The starting design was a 124-residue nanobody directed against an archaeal Toprim domain-containing protein.

Target sequence: MEEAEEILGEIERLKESGKAVVAEGIKDLAALKKLGLKNIYIISAPLFEVCEKIGENNDETAILTDLDREGKLLYSKIKENLTRLGVKIDDRLRERLFRTKLVHMQGLDTYIENLMSS

Starting nanobody: EVQLVESGGGLVQPGGSLRLSCAASGFPNFANVDIGWVRRAPGKGEELVARIDPSDGSTSYADSVKGRFTISADISKNTAYLQMNSLRVEDTAVYYCARGIAVLRSGRIYGLYWGQGTLVTVSS

All structures and changes in binding described here were predicted, not measured. Residues are numbered sequentially along each chain rather than by an antibody scheme.

The nanobody sat on a largely helical surface, using two loops. CDR1 gathered around target K15 and E16, while CDR3 reached from target E5, L8 and E12 across to M116 and S117. Binder R99 and R108 formed salt bridges with target E16 and E5, respectively. Each mutant was made from, and compared with, the best design so far, called the incumbent.

## Mutant 1: R99K/R105H

In CDR3, R99 paired with target E16, while R105 lay against target N114, L115 and M116 and hydrogen-bonded to the N114 backbone. R99K/R105H was predicted to weaken affinity greatly, and the starting design stayed. No reliable pose emerged. Lysine keeps the charge, so the loss may reflect arginine's reach and hydrogen bonding at either site.

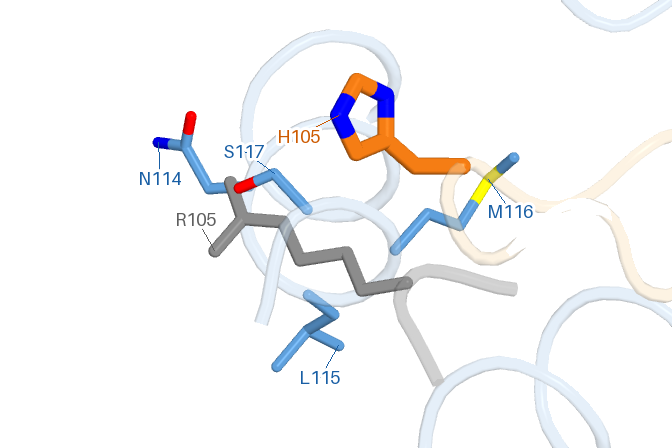
R105H is shown near target N114, L115, M116 and S117, with the old side chain gray, the new one orange and target residues blue. Dashes in these pictures mark polar contacts in a single prediction; a bond that most other predictions lack is treated as absent in the text.

## Mutant 2: A102S/Y110R

Binder A102 only grazed target L8 and M116, whereas Y110 rested on target E5, L8 and G9. The predicted effect of A102S/Y110R on binding was strongly detrimental, and the pair was dropped. The mutant could not be placed with confidence. Both substitutions added polarity near target L8, which may prefer a nonpolar partner.

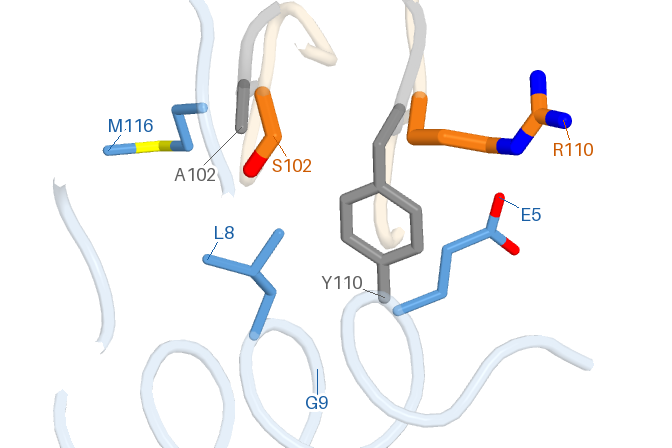
Y110R and A102S are overlaid on the earlier pose, beside target E5, L8, G9 and M116.

## Mutant 3: V33L/A102Y

V33 in CDR1 leaned on target K15 and E16, and the small A102 hardly reached target L8 and M116. The V33L/A102Y substitutions enhanced predicted affinity, making this mutant the incumbent.

L33 kept the same neighbours, while Y102 packed against target L8 and L35 and hydrogen-bonded to E113. The pose shifted: binder D53 in CDR2 gained a salt bridge to target K38, and binder F27 and P28 eased away from target E16. The tyrosine ring plausibly filled space that alanine left empty, although its contribution was not separated from that of L33.

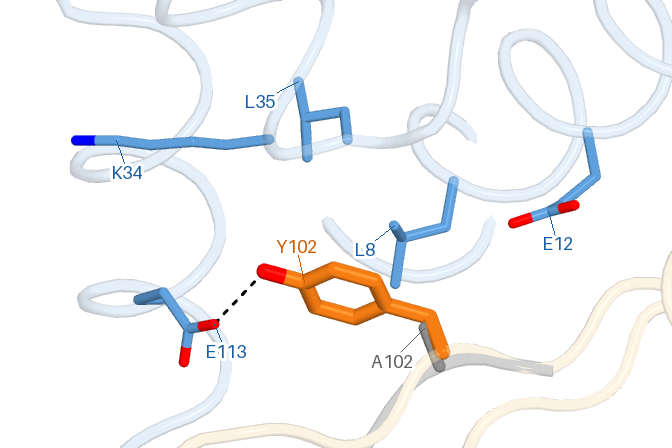
A102Y is shown with the old binder laid onto the new pose, among target L8, E12, K34, L35 and E113.

## Mutant 4: R108V/Y113K

In the shifted pose, binder R108 lay against target M1 and M116, and binder Y113 touched and hydrogen-bonded to target E16. For this binder, R108V/Y113K was predicted to hinder binding severely and was not kept. No dependable pose was found. Valine may have been too short, or lysine a poor replacement for the ring despite the nearby acid.

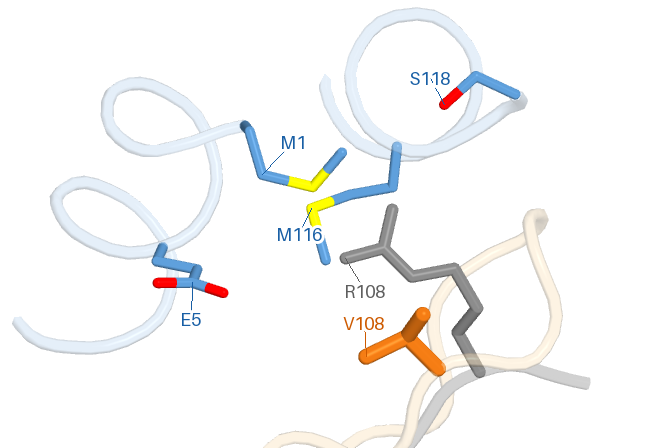
R108V is overlaid on the earlier pose, near target M1, E5, M116 and S118.

## Mutant 5: Y102F/L112G

Binder Y102 contacted target L8, L35 and E113, while binder L112 rested on target E12 and R13. For the Y102F/L112G variant, binding was expected to be far weaker than the incumbent's, so it was set aside. Its placement was uncertain. Phenylalanine removed a hydrogen-bonding hydroxyl, while glycine removed a whole side chain and may have loosened CDR3. Either could have contributed.

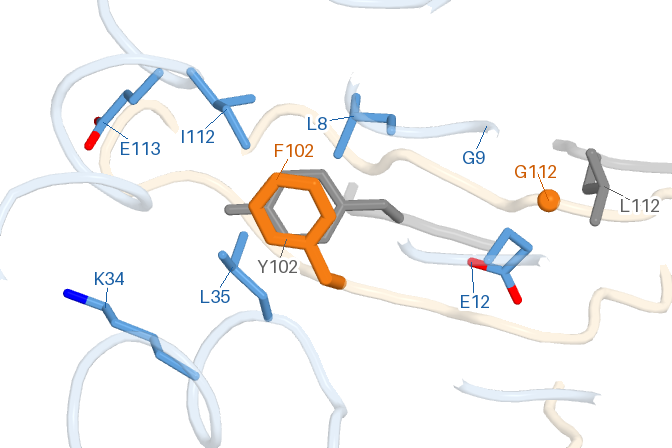
Y102F and L112G are shown with target residues including L8, E12, L35 and E113.

## Mutant 6: P28L/L33A/Y102A

Binder P28 brushed target E16, L33 lay on target K15 and E16, and Y102 covered target L8 and L35. P28L/L33A/Y102A sharply weakened predicted affinity, and the incumbent stood. There was no trustworthy pose to inspect. The alanines probably gave up useful packing, and replacing proline may also have altered CDR1's shape.

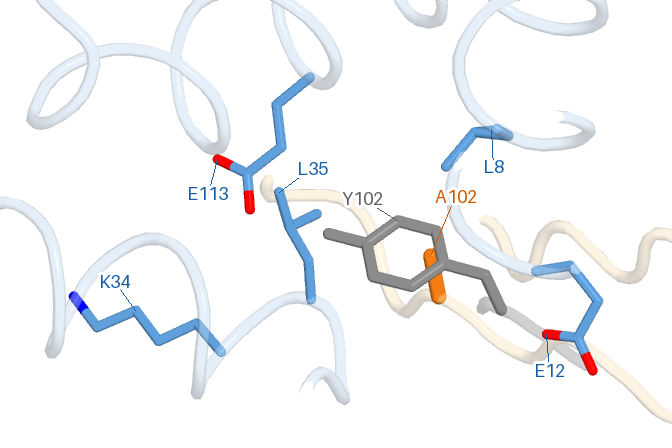
Y102A is shown among target L8, E12, K34, L35 and E113.

## Mutant 7: F27Y/L33F/L104R

Binder F27 lightly touched target E16, L33 met target K15 and E16, and L104 in CDR3 sat on target E113 and M116. The computed effect of F27Y/L33F/L104R on binding was highly detrimental, and none was carried forward. The mutant found no convincing pose. Extra bulk in CDR1 and a charge beside target M116 were both plausible causes.

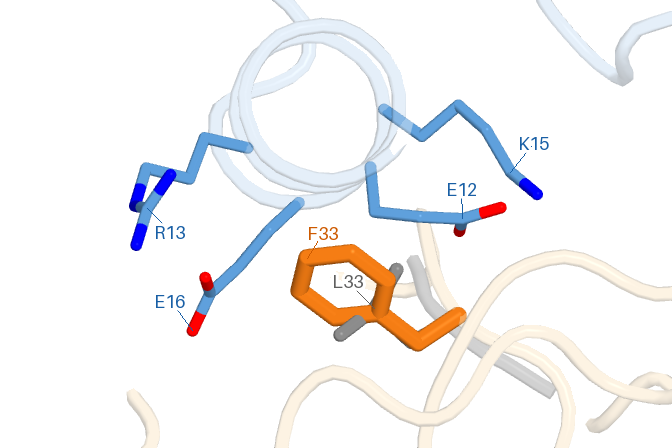
L33F is overlaid on the earlier pose, beside target E12, R13, K15 and E16.

## Mutant 8: L33F/L104I

These two binder leucines occupied different parts of the site, L33 at target K15 and E16, and L104 at target E113 and M116. The L33F/L104I substitutions greatly reduced predicted affinity and were discarded. The pose was unresolved. Because both positions remained hydrophobic, size or shape was the likelier problem.

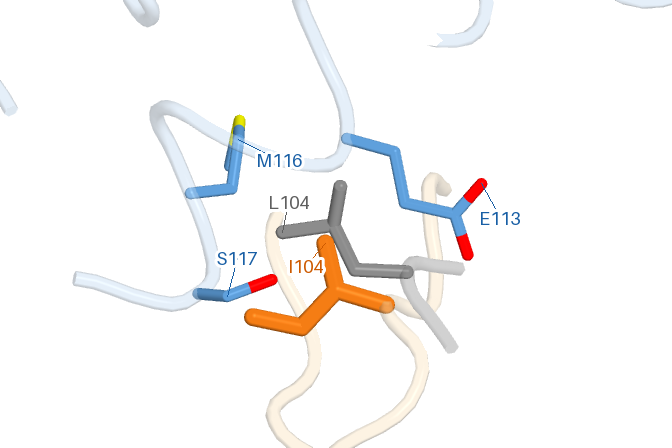
L104I is shown near target E113, M116 and S117.

## Mutant 9: L33K/L104I

Here lysine replaced the leucine facing target K15 and E16, and isoleucine again replaced the one facing target E113 and M116. For this binder, L33K/L104I was predicted to hinder binding badly, leaving the incumbent in place. Again no clear pose formed. Lysine may have been repelled by target K15, but L104I, shared with the previous mutant, could also explain both results.

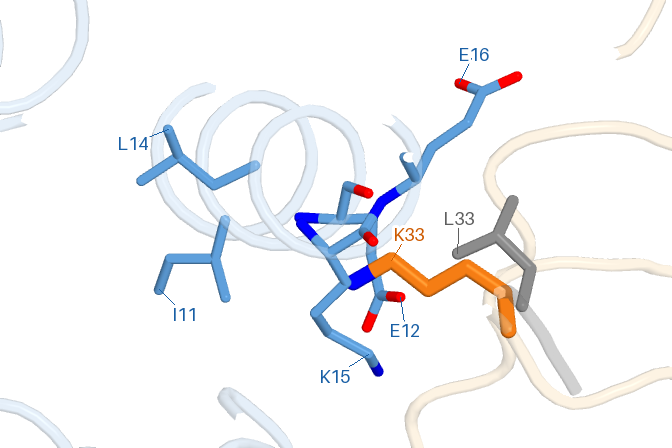
L33K is overlaid on the earlier pose, among target I11, E12, L14, K15 and E16.

## Mutant 10: L104R

This substitution changed only the binder leucine resting on target E113 and M116. For the L104R variant, expected binding was much weaker than the incumbent's, and leucine stayed. Although no reliable pose was available, the result suggested that nonpolar contact with target M116 mattered more than a possible salt bridge to E113. L104R alone could therefore have accounted for mutant 7.

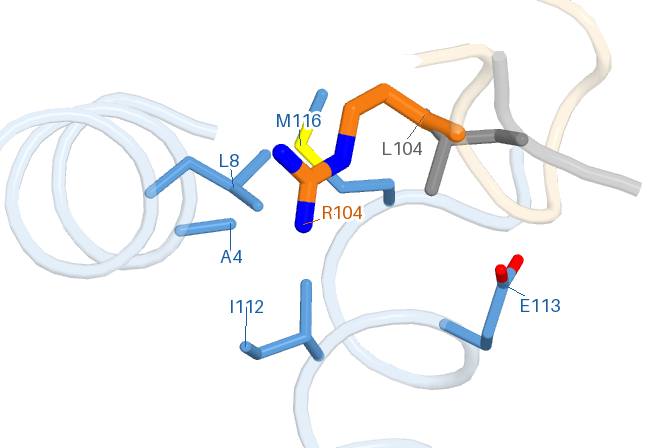
L104R is overlaid on the earlier pose, near target A4, L8, I112, E113 and M116.

## Mutant 11: L112D

Binder L112 lay along target E12 and R13. L112D was predicted to weaken affinity drastically and was rejected. The complex could not be modelled confidently. Long charged side chains offer carbon stems for leucine to rest on, and aspartate probably lost that packing while bringing a like charge close to target E12.

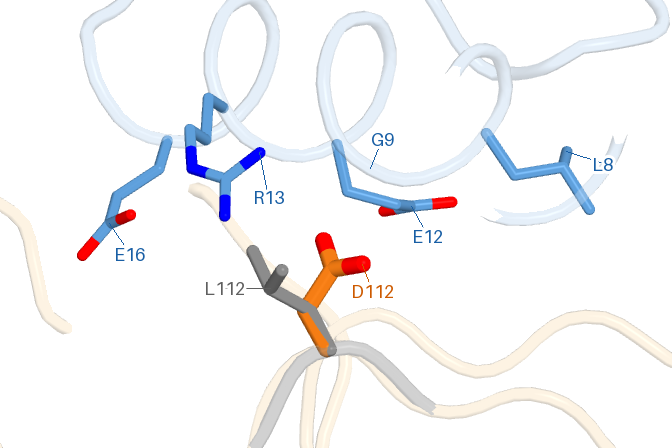
L112D is overlaid on the earlier pose, beside target L8, G9, E12, R13 and E16.

## Mutant 12: R108Y/L112D

Binder R108 touched target M1 and M116, and binder L112 touched target E12 and R13. The modelled effect of R108Y/L112D on binding was severely detrimental, so the incumbent remained. No firm pose resulted. Since L112D was damaging alone, this said little about R108Y beyond its failure to compensate.

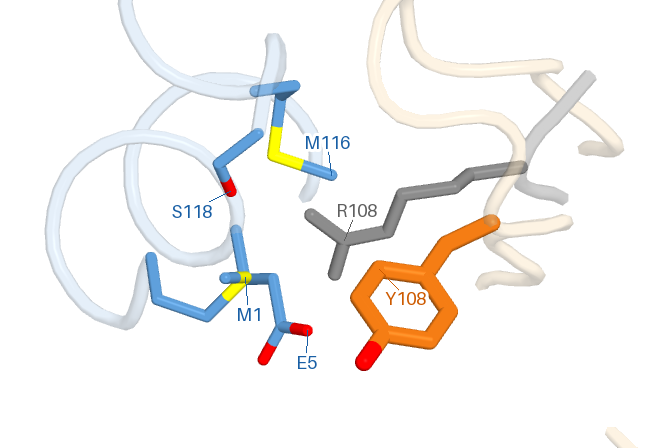
R108Y is overlaid on the earlier pose, near target M1, E5, M116 and S118.

## Mutant 13: L33S/L104F/Y110F

Binder L33 met target K15 and E16, and L104 met target E113 and M116. Binder Y110 lay across target E5, L8, G9 and E12, hydrogen-bonding to the G9 backbone. The L33S/L104F/Y110F substitutions enhanced predicted affinity, and all three passed into the new incumbent.

S33 hydrogen-bonded to target E12 and K15. F104 added target I112 to the leucine's contacts, and F110 settled on target E5, L8 and M116. CDR1 regained contacts around target K15 and E16, although binder Y102 and Y113 lost their hydrogen bonds to target E113 and E16. A small polar residue among the charges and aromatic rings on the nonpolar patch probably suited the surface, but no single substitution could be credited.

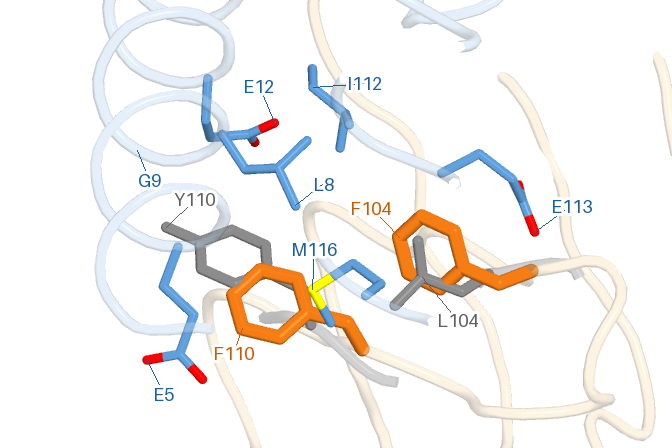
Y110F and L104F are shown with target E5, L8, G9, E12, I112, E113 and M116.

## Mutant 14: N29E/F110I

N29 in CDR1 hydrogen-bonded to the backbone of target E16, while F110 covered target E5, L8 and M116. For this binder, N29E/F110I was predicted to help binding, and the mutant became the incumbent.

I110 kept the same partners, suggesting that this position did not need a ring. E29 only skimmed target E16, and binder Y113 gained packing against target E12. With a hydrogen bond lost, the contacts did not clearly explain the gain.

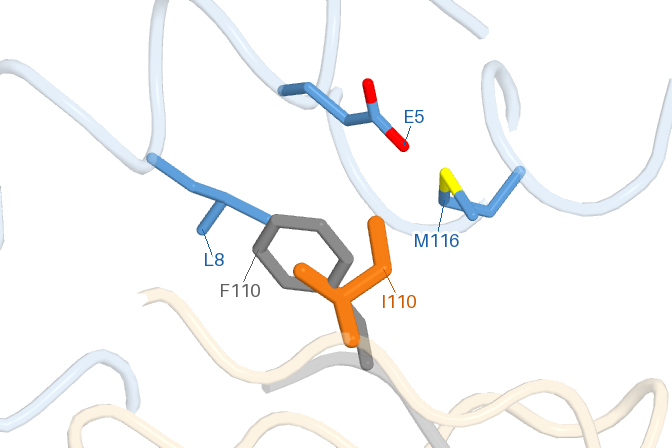
F110I is shown beside target E5, L8 and M116.

## Mutant 15: Y102D/Y113I

Binder Y102 packed against target L8 and L35 and now hydrogen-bonded to the L35 backbone, while binder Y113 rested on target E12. For the Y102D/Y113I variant, binding was expected to be far weaker than the incumbent's, so both tyrosines stayed. No credible pose was obtained. A short, charged aspartate would be a poor partner for two leucines, though Y113I may have contributed.

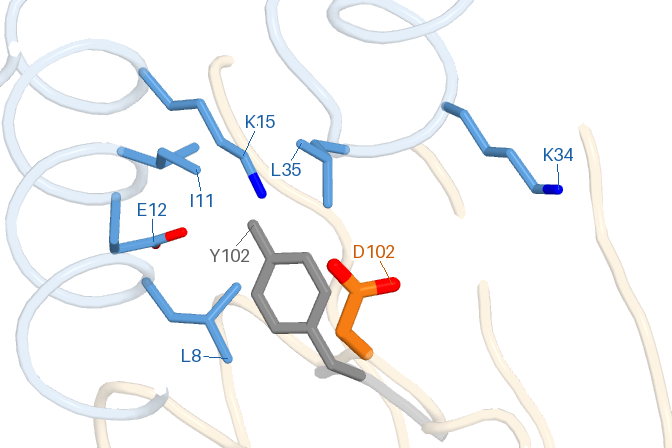
Y102D is overlaid on the earlier pose, among target L8, I11, E12, K15, K34 and L35.

## Mutant 16: V103K

V103 in CDR3 made only glancing contact with target E113. V103K improved predicted affinity and was kept. K103 had no consistent partner on the target, so direct contacts did not explain the result. Lysine may have suited an exposed position, or offered longer-range attraction to this acidic surface.

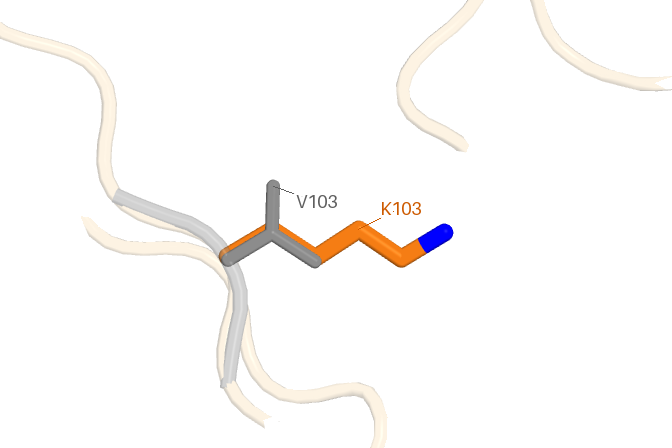
V103K is shown with no target residue close enough to be drawn.

## The resulting design

Mutant 16 ranked best overall, with far better predicted binding than the start and a confidently modelled interface. It differed from the start by N29E/V33S/A102Y/V103K/L104F/Y110I.

Final nanobody: EVQLVESGGGLVQPGGSLRLSCAASGFPEFANSDIGWVRRAPGKGEELVARIDPSDGSTSYADSVKGRFTISADISKNTAYLQMNSLRVEDTAVYYCARGIYKFRSGRIIGLYWGQGTLVTVSS

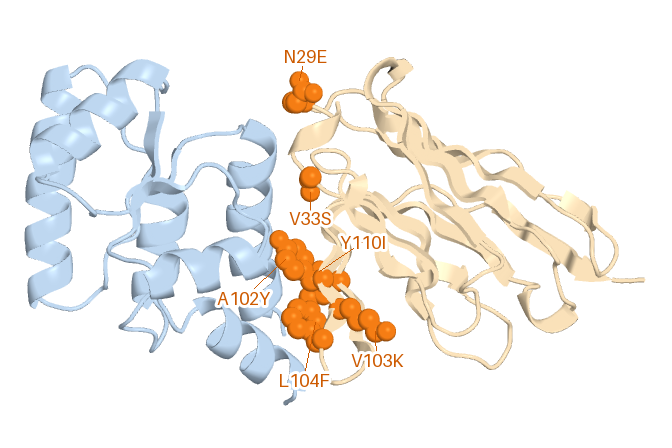
The whole final complex is shown with the target pale blue, the binder pale orange and the side chains that differ from the start as orange spheres.

The predictions favored a CDR3 that covered target L8, L35, I112 and M116 with substantial, uncharged side chains: tyrosine at binder position 102, phenylalanine at 104 and isoleucine at 110, with leucine at 112 against target L8, G9 and E12. Polar contacts surrounded this patch, from binder S33 to target E12 and K15, N32 to the target backbone, R99 to target E16 and D53 to target K38. Lysine was favored at binder position 103, away from direct contact.

The clearest things to avoid were arginine at binder position 104 and aspartate at 112, each strongly disfavored alone. Evidence from combined substitutions also argued, less firmly, against shrinking binder Y102, putting phenylalanine or lysine at 33 or arginine at 110, and replacing R99, R105, R108 or Y113. Although this surface was rich in glutamate, the predictions favored hydrophobic packing at its centre and charge around the edges.